Client: The target is a ClbS/DfsB family four-helix bundle protein, and its site poses an awkward chemical problem. Acids such as Asp40, Asp82, Glu135 and Glu154 crowd around greasy, aromatic Trp42 and Trp143, with several histidines between them. A binder has to answer charge and grease side by side. Here are the two chains, the second an 87-residue minibinder.

Target sequence: MLSRSVDKPELIREIQEAHQRVAGAIEYIPDERLLEPVMDDWTGKDLLAHMAWWHDHSVLVIEGLRAGRQPYDGTDPANTTDALNERALREHLADPPELTRRAFNESFTRLLAALEPVTDEELFAGDRWPWLGGEGLVETILWDSSRHYDAHREHLEPLSR

Starting binder: MRVKIRGKVRAVRDEDGRTAYILRIRVNDGEWRENRVSMLEPIELHDIILREFGVSASSAFEDYLEALRRFREEGEELEFVVEVEVR

Predicted starting complex, target first:
């Protein structure tokens, strides 16, 4: 199951391994099966777009904080996790399965690229970024990547039979 | 320091027939706080707990995941309790 990383190389390994697990689960799913509901009304392709969106959320957070900016106003009720999920779903609801696969794969590449210049201190020091409310940046990244893939892999795997 | 997180989850239907969830959460002897979400996943629980109670319970990821699995299997209102070490 999920383990807590202790340095950047270990974090990168965890992200890559978890990504490989979910990528393996979806590799042989036919595109038409990605149109089936897998979690309430969310379809397989909706979950792919959803995970892609959260990859780019981590990119936005990394780049914003390192540039000395707030990534977005986290106190605004329009920017709760649930509100962001609803907005992202609506924005991508009509995307075809092929587009969502590409979005998932391409956003993963962007996340790894955004992590390249980030230091251990920037990732793991819990008081480094006041905007994060006392958590290390590593927690945002884990929630937006490895933990996220693991949480949704269970819903996607049945589509591959 | 150990904190105890208690939560109750139930599914509801909106007027469009989509499923949403009522989450009622408290930390220790704190007030119950209610949130409505459109999707149940562990990060929803984490972010609500961090925002509303100031508690970083990322170590509870596996407990959140297990609680949500039980809820989906049982299909009824579920009450869960999670204990975490916080400093």
């Amino acid at each position: 199951m999920l383990s807590r990383s202790v340095d950047k190389p270990e974090l990168i390994r965890e992200i890559q391994e978890a990504h490989q697990r979910v990528a393996g689960a979806i590799e042989y799913i036919p595109d038409e099966r990605l149109l089936e509901p897998v979690m309430d009304d969310w379809t397989g392709k909706d979950l792919l777009a959803h995970m892609a969106w959260w990859h780019d959320h981590s990119v936005l957070v990394i780049e914003g904080l390192r540039a000395g900016r707030q990534p977005y106003d986290g106190t605004d009720p329009a920017n709760t996790t649930d509100a962001l999920n609803e907005r992202a779903l609506r924005e991508h609801l009509a995307d075809p399965p092929e587009l969502t696969r590409r979005a998932f794969n391409e956003s993963f590449t962007r996340l790894l690229a955004a992590l390249e210049p980030v230091t251990d201190e920037e990732l793991f020091a819990g008081d480094r970024w006041p905007w994060l409310g006392g958590e290390g940046l590593v927690e945002t990244i884990l929630w937006d990547s490895s933990r996220h893939y693991d949480a949704h892999r269970e819903h996607l795997e049945p589509l591959s039979r | 320091m150990r904190v105890k997180i208690r939560g109750k989850v139930r599914a509801v239907r909106d007027e469009d027939g989509r499923t949403a969830y009522i989450l009622r959460i408290r930390v220790n002897d704190g007030e119950w706080r209610e949130n409505r979400v459109s999707m149940l996943e562990p990060i929803e629980l984490h972010d609500i707990i961090l925002r509303e109670f100031g508690v970083s319970a990322s170590s509870a990821f596996e407990d959140y995941l297990e609680a949500l699995r039980r809820f989906r299997e049982e299909g009824e209102e579920l009450e869960f309790v999670v204990e975490v070490e916080v400093r």

Consultant: One caution covers everything below: the structures are models, and each ranking is a computed prediction, not a measurement. The starting binder is our first reference.

Client: The first round makes four swaps in the binder: R18Y on strand 2, V37Q on strand 3, M39R in the loop after it, and F61Y on helix 2. How does it fare?

Consultant: It ranks far worse, so the reference stays. In the reference, Val37 rests against target Asp82, Met39 sits among target Met39, Trp42 and His50, and Phe61 touches Leu2, Trp143 and Arg147. The new model gives no dependable placement, so its contacts can't be read. Losing Arg18's positive charge near Asp41 may contribute, but the four swaps can't be separated.

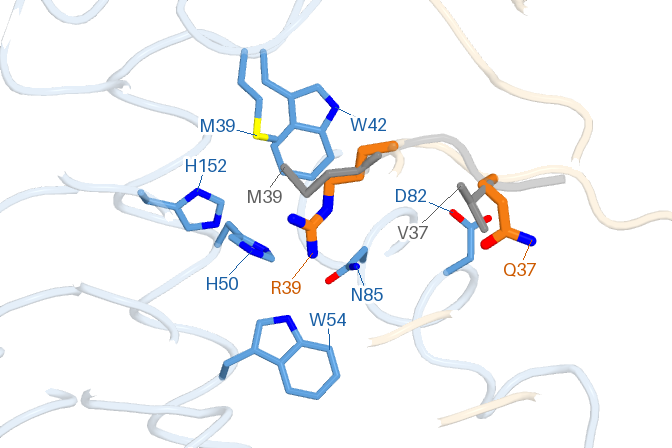
Binder swaps M39R and V37Q near target Met39, Trp42, His50 and Asp82, with the old side chains gray, the new ones orange and the target's residues blue. The close-ups each come from a single predicted structure, whose polar contacts are dashed; only those that persist from model to model count as bonds in the text.

Client: The next round has a single swap, S58G, in the loop leading into helix 2. What happens?

Consultant: This one ranks better and becomes the new reference. Ser58 hydrogen-bonds to target Glu135, Glu139 and Trp143; Gly58 has only slight contact there. Elsewhere, binder Phe61 gains contact with Asp150, while Glu62 comes near that same acid, which should not help. The contacts don't really explain the gain.

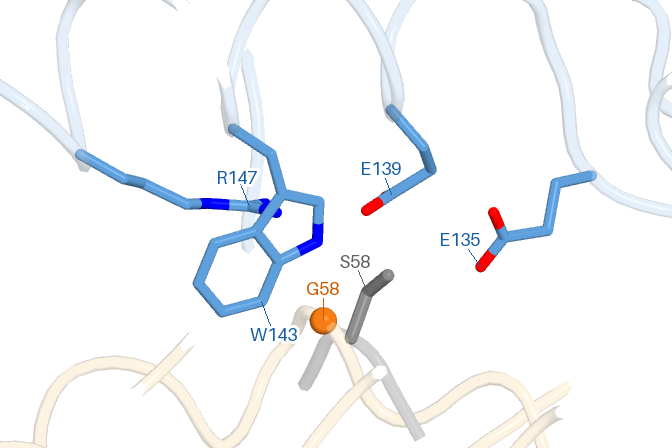
Binder swap S58G beside target Glu135, Glu139, Trp143 and Arg147.

Client: Now four together: P42V at the start of helix 1, and F61Y, L65E and R72M along helix 2.

Consultant: Computed to be strongly unfavorable; the reference is unchanged. Pro42 lies on Trp143 and Ala151, Phe61 on Trp143, Arg147 and Asp150, Leu65 on Ala151, and Arg72 on His155. None of the replacements is placed reliably. L65E puts a charge where a greasy side chain met an alanine, a plausible cost, though no swap can be singled out.

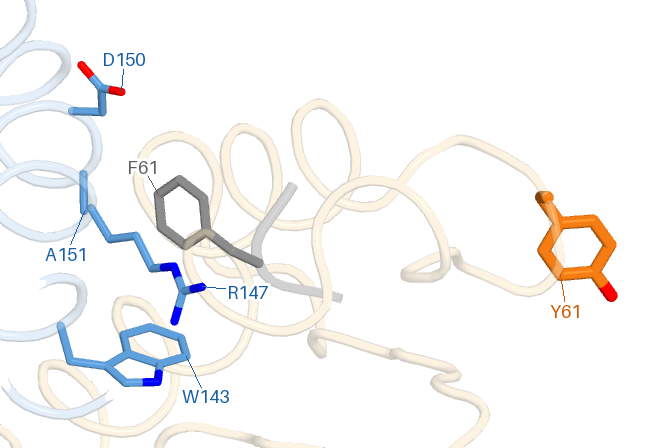
Binder swap F61Y, laid onto the earlier design's pose, near target Trp143, Arg147, Asp150 and Ala151.

Client: What about S38A alone, in the loop before helix 1?

Consultant: Far worse than the reference, which we keep. Ser38 holds Asp82 twice, through its backbone and its side chain. Ala38 keeps the backbone hydrogen bond but has no polar side chain to supply the other, which probably matters. Binder Leu50 and Tyr64 also lose their contacts with Glu135 and Trp143.

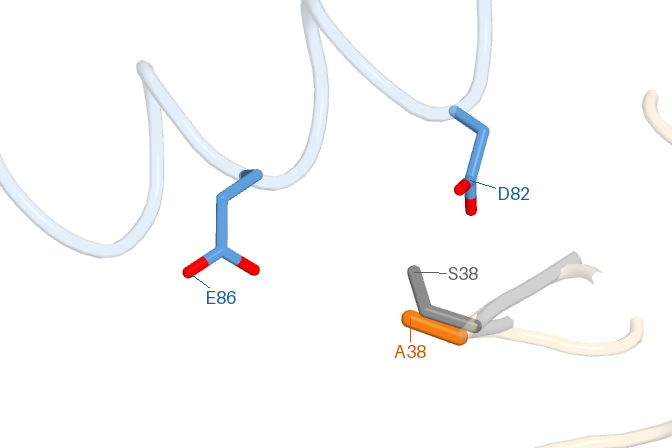
Binder swap S38A beside target Asp82 and Glu86.

Client: Next is H46R, on helix 1.

Consultant: It ranks far worse, and the reference holds. His46 hydrogen-bonds to Glu135 and Trp143 and packs against Trp143. Arg46 keeps that packing and forms a salt bridge with Glu135. Asp47 and Arg51 gain contacts with Thr81 and Thr80, but Leu50 and Ser56 lose theirs with Glu135. The local exchange looks reasonable, so the contacts leave the size of the drop unexplained.

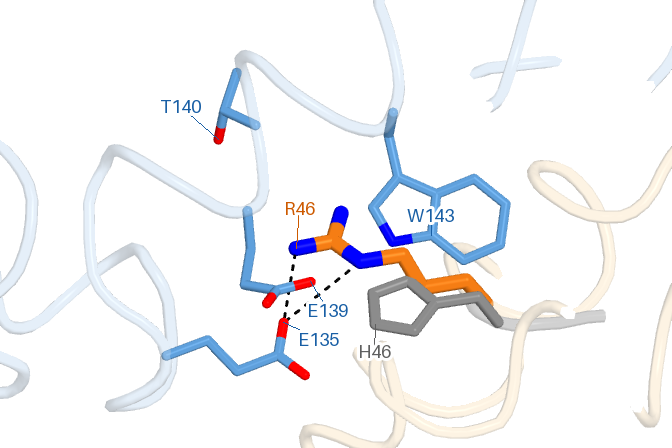
Binder swap H46R near target Glu135, Glu139, Thr140 and Trp143.

Client: Another group of four: Y21L on strand 2, E41K in the loop, then P42K and D47A on helix 1.

Consultant: Unfavorable by a wide margin, so nothing carries forward. Tyr21 hydrogen-bonds to Asp40, Glu41 to His155, and Asp47 to Thr81, while Pro42 covers Trp143 and Ala151. The variant has no trustworthy pose. Leucine and alanine can't replace the side-chain hydrogen bonds of Tyr21 and Asp47, which may be part of the cost.

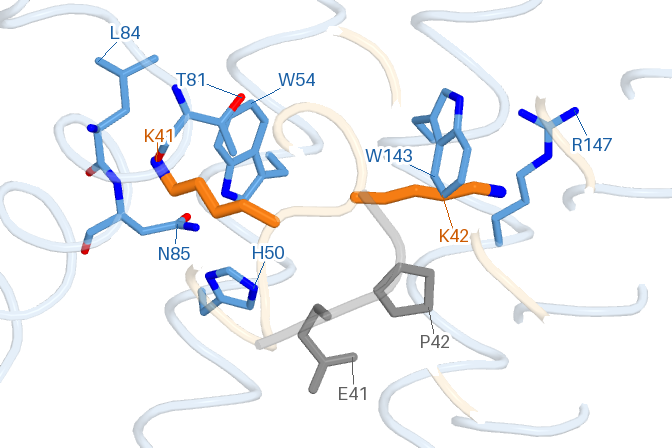
Binder swaps E41K and P42K, laid onto the earlier design's pose, near target His50, Trp54, Thr81 and Trp143.

Client: And S38D, M39F and E41V in the loop, with E44L on helix 1?

Consultant: That set also ranks far worse, and the reference remains. Ser38 bonds to Asp82, Met39 fills the space by target Met39, Trp42 and His50, and Glu41 reaches His155. Glu44 sits uncomfortably close to Asp82. The model settles on no clear arrangement for the replacements. S38D would bring a second acid to Asp82, a likely penalty, but the swaps came together.

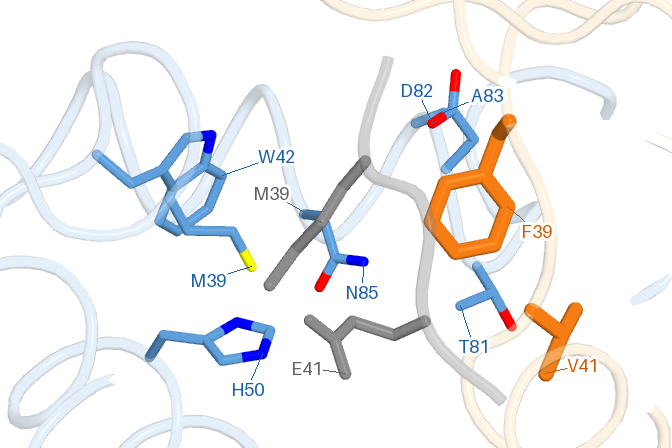
Binder swaps M39F and E41V, laid onto the earlier design's pose, near target Met39, Trp42, His50 and Asp82.

Client: L65V is a small change on helix 2. Does it register?

Consultant: Strongly: it is far worse in the ranking, and Leu65 stays. Leu65 packs against Ala151, whereas Val65 makes no lasting contact with the target. Phe61 and Tyr64 also lose contacts, with Asp150 and Trp143. The shorter side chain probably fails to fill the space.

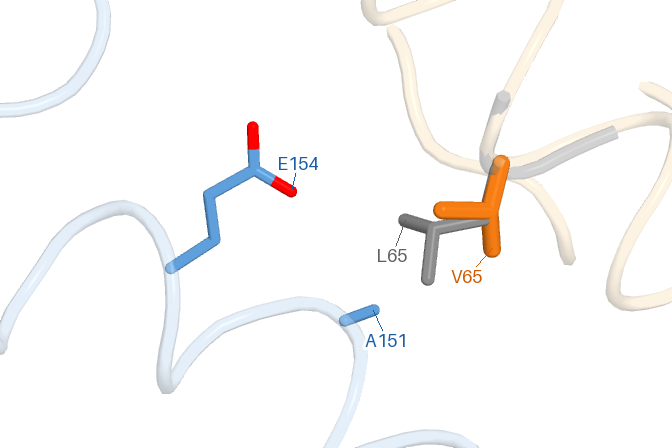
Binder swap L65V beside target Ala151 and Glu154.

Client: Back to helix 1, with H46Y.

Consultant: Far worse again, with no change of reference. His46 both packs on Trp143 and hydrogen-bonds to Glu135 and Trp143; Tyr46 retains only the packing. Losing the polar link to Glu135 may hurt, though H46R kept a link to that acid and still fell, so this can't be the whole story at the position.

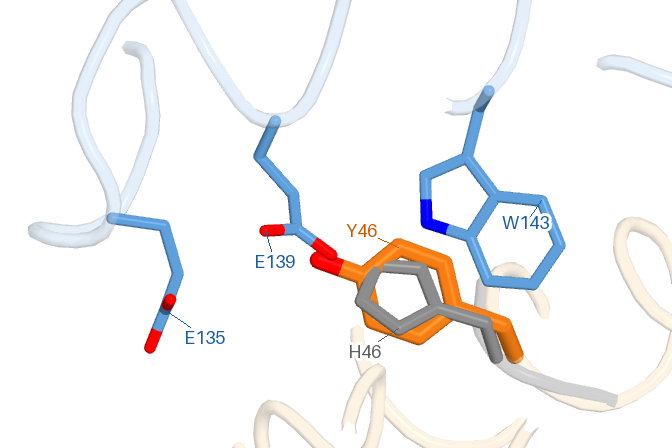
Binder swap H46Y near target Glu135, Glu139 and Trp143.

Client: One turn further along helix 1, L50R.

Consultant: It ranks worse, though not drastically, and isn't carried forward. Leu50 packs on Glu135. Arg50 does too, adding a salt bridge with that acid and a hydrogen bond to the backbone of Leu132. Binder Tyr64 loses its contact with Trp143, but the contacts on the whole don't account for the result.

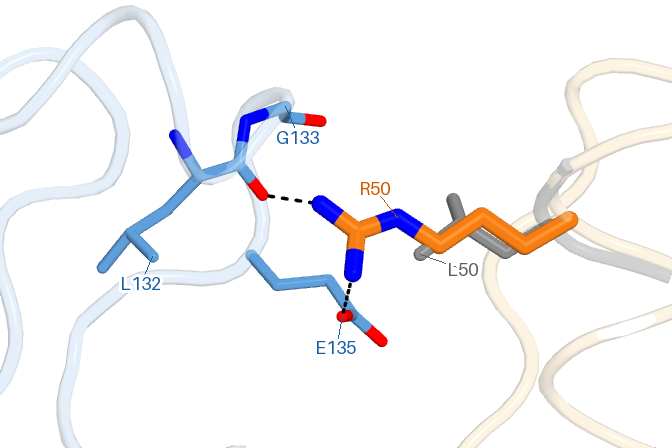
Binder swap L50R near target Leu132, Gly133 and Glu135.

Client: Then four at once: E41R in the loop, and F61V, L65F and R69Y on helix 2.

Consultant: This is computed to be far less favorable than the reference, which stands. Glu41 hydrogen-bonds to His155, Phe61 spans Trp143, Arg147 and Asp150, Leu65 meets Ala151, and Arg69 forms a salt bridge with Glu154. The new side chains have no reliable positions. R69Y removes the charge that pairs with Glu154, one plausible loss among four.

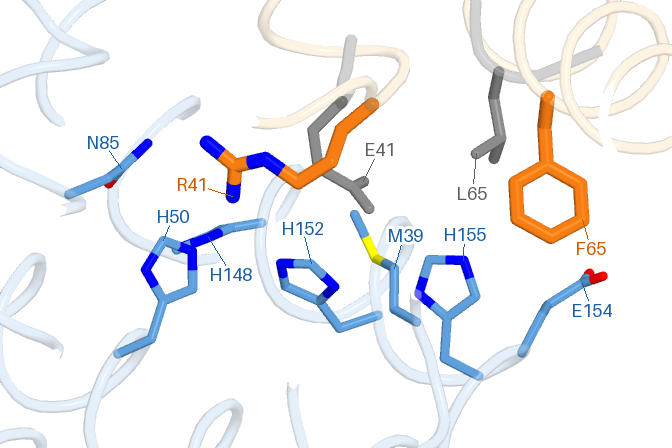
Binder swaps E41R and L65F near target Met39, His50, His152, Glu154 and His155.

Client: Position 46 once more, now H46K.

Consultant: Far worse, and His46 remains. Lys46 trades the hydrogen bonds to Glu135 and Trp143 for a salt bridge with Glu135, and gives up the packing on Trp143. Thr19 and Asp47 gain contacts with Asp41 and Thr81, while Arg72 leaves His155. Lysine has no aromatic ring to lay against the tryptophan, a possible cost, but Arg46 and Tyr46 kept packing there and fared no better.

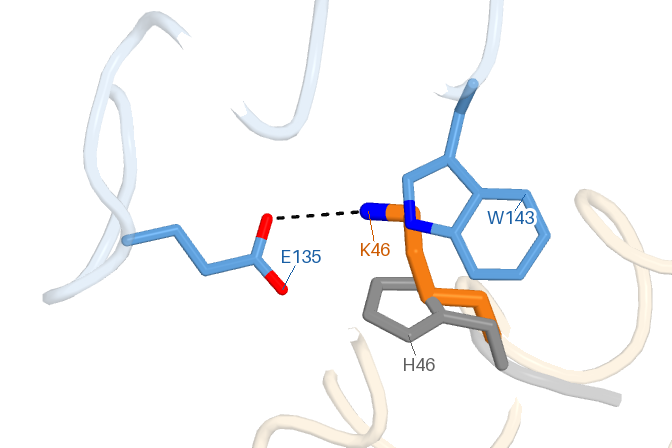
Binder swap H46K beside target Glu135 and Trp143.

Client: Next, E41R and S59E in two loops, with Y64L and L65H on helix 2.

Consultant: The combination ranks far worse; we keep the reference. Glu41 bonds to His155, Tyr64 packs on Trp143 and Leu65 on Ala151, while Ser59 has no settled contact. The replacements can't be placed with confidence. L65H puts a more polar group against Ala151, which may hurt, but no swap is isolated.

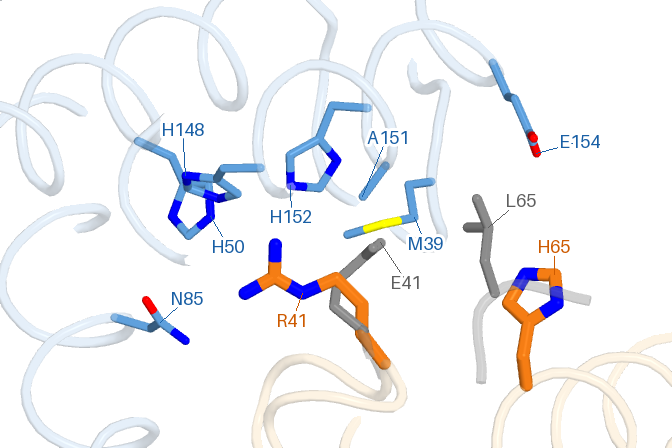
Binder swaps E41R and L65H near target Met39, His50, Ala151, His152 and Glu154.

Client: This round combines A11R on strand 1, E44V and H46R on helix 1, and S59R in the loop before helix 2.

Consultant: It ranks better and becomes the reference. Arg11 forms a salt bridge with Asp40 where Ala11 had no steady contact. Val44 packs on Asp82 where Glu44 had set like charges together. Arg46 pairs with Glu135 and stays on Trp143; Arg59 finds no settled partner. Asp16 also gains a salt bridge with Arg90, while Leu50 and Ser56 lose packing on Glu135. A better charge match with an acidic surface is a fair inference, but credit can't be divided, and H46R alone ranked far worse.

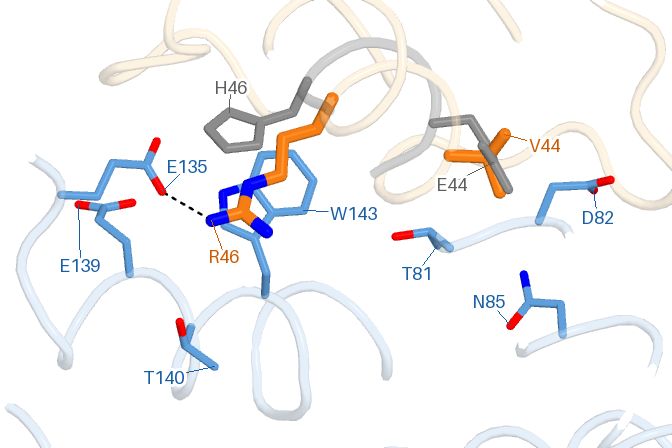
Binder swaps H46R and E44V near target Asp82, Asn85, Glu135 and Trp143.

Client: And L68E, on helix 2, made on that new reference?

Consultant: It ranks worse, so Leu68 stays. Leu68 has no steady target contact, and Glu68 gains a hydrogen bond to His155. Meanwhile Ala57 loses contact with Trp143, and Phe61 with Asp150. One added bond apparently doesn't make up for what is lost elsewhere.

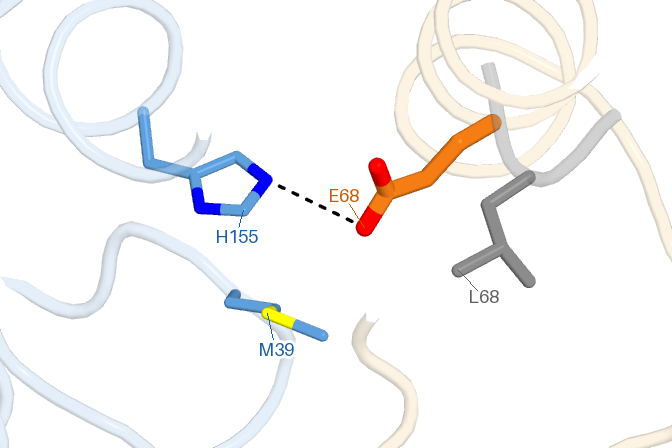
Binder swap L68E near target Met39 and His155.

Client: So which design finishes on top?

Consultant: The one carrying S58G plus A11R, E44V, H46R and S59R. It ranks far better than the starting binder, with a confidently modelled interface, though whether it really binds is unknown.

Final binder: MRVKIRGKVRRVRDEDGRTAYILRIRVNDGEWRENRVSMLEPIVLRDIILREFGVSAGRAFEDYLEALRRFREEGEELEFVVEVEVR

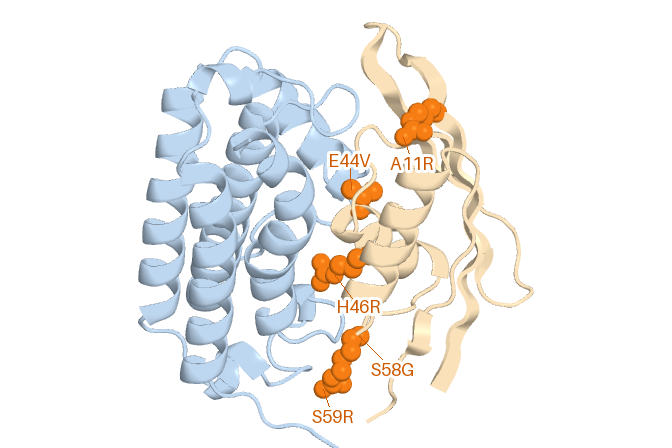
The whole final complex, target pale blue and binder pale orange, with the side chains that differ from the start shown as orange spheres.

Client: What, then, does this target want from a binder?

Consultant: The predictions favor matching each patch with its own chemistry. Against the acids, they favor a small polar serine at 38, where alanine alone does badly, and arginines at 11 and 69, facing Asp40 and Glu154. The evidence for those arginines comes only from combined swaps.

Around Trp143 and Ala151, they favor greasy cover from Pro42, Phe61 and Leu65. Only Leu65 has been tested alone, where even valine ranks far worse. Met39 does the same job by target Trp42, and Glu41 suits the histidines; their replacements failed only in groups.

Client: And what should be avoided?

Consultant: Putting an acid near Asp82 looks risky: Val44 belongs to a better-ranked set, though E44L sat in a poor one. Don't assume that a new salt bridge or hydrogen bond pays for itself, since L50R and L68E each gain one and rank worse. Position 46 depends on its surroundings: arginine fails alone but belongs to the best set, so test it in context. Glycine at 58 is favored on its own, for reasons the contacts don't show.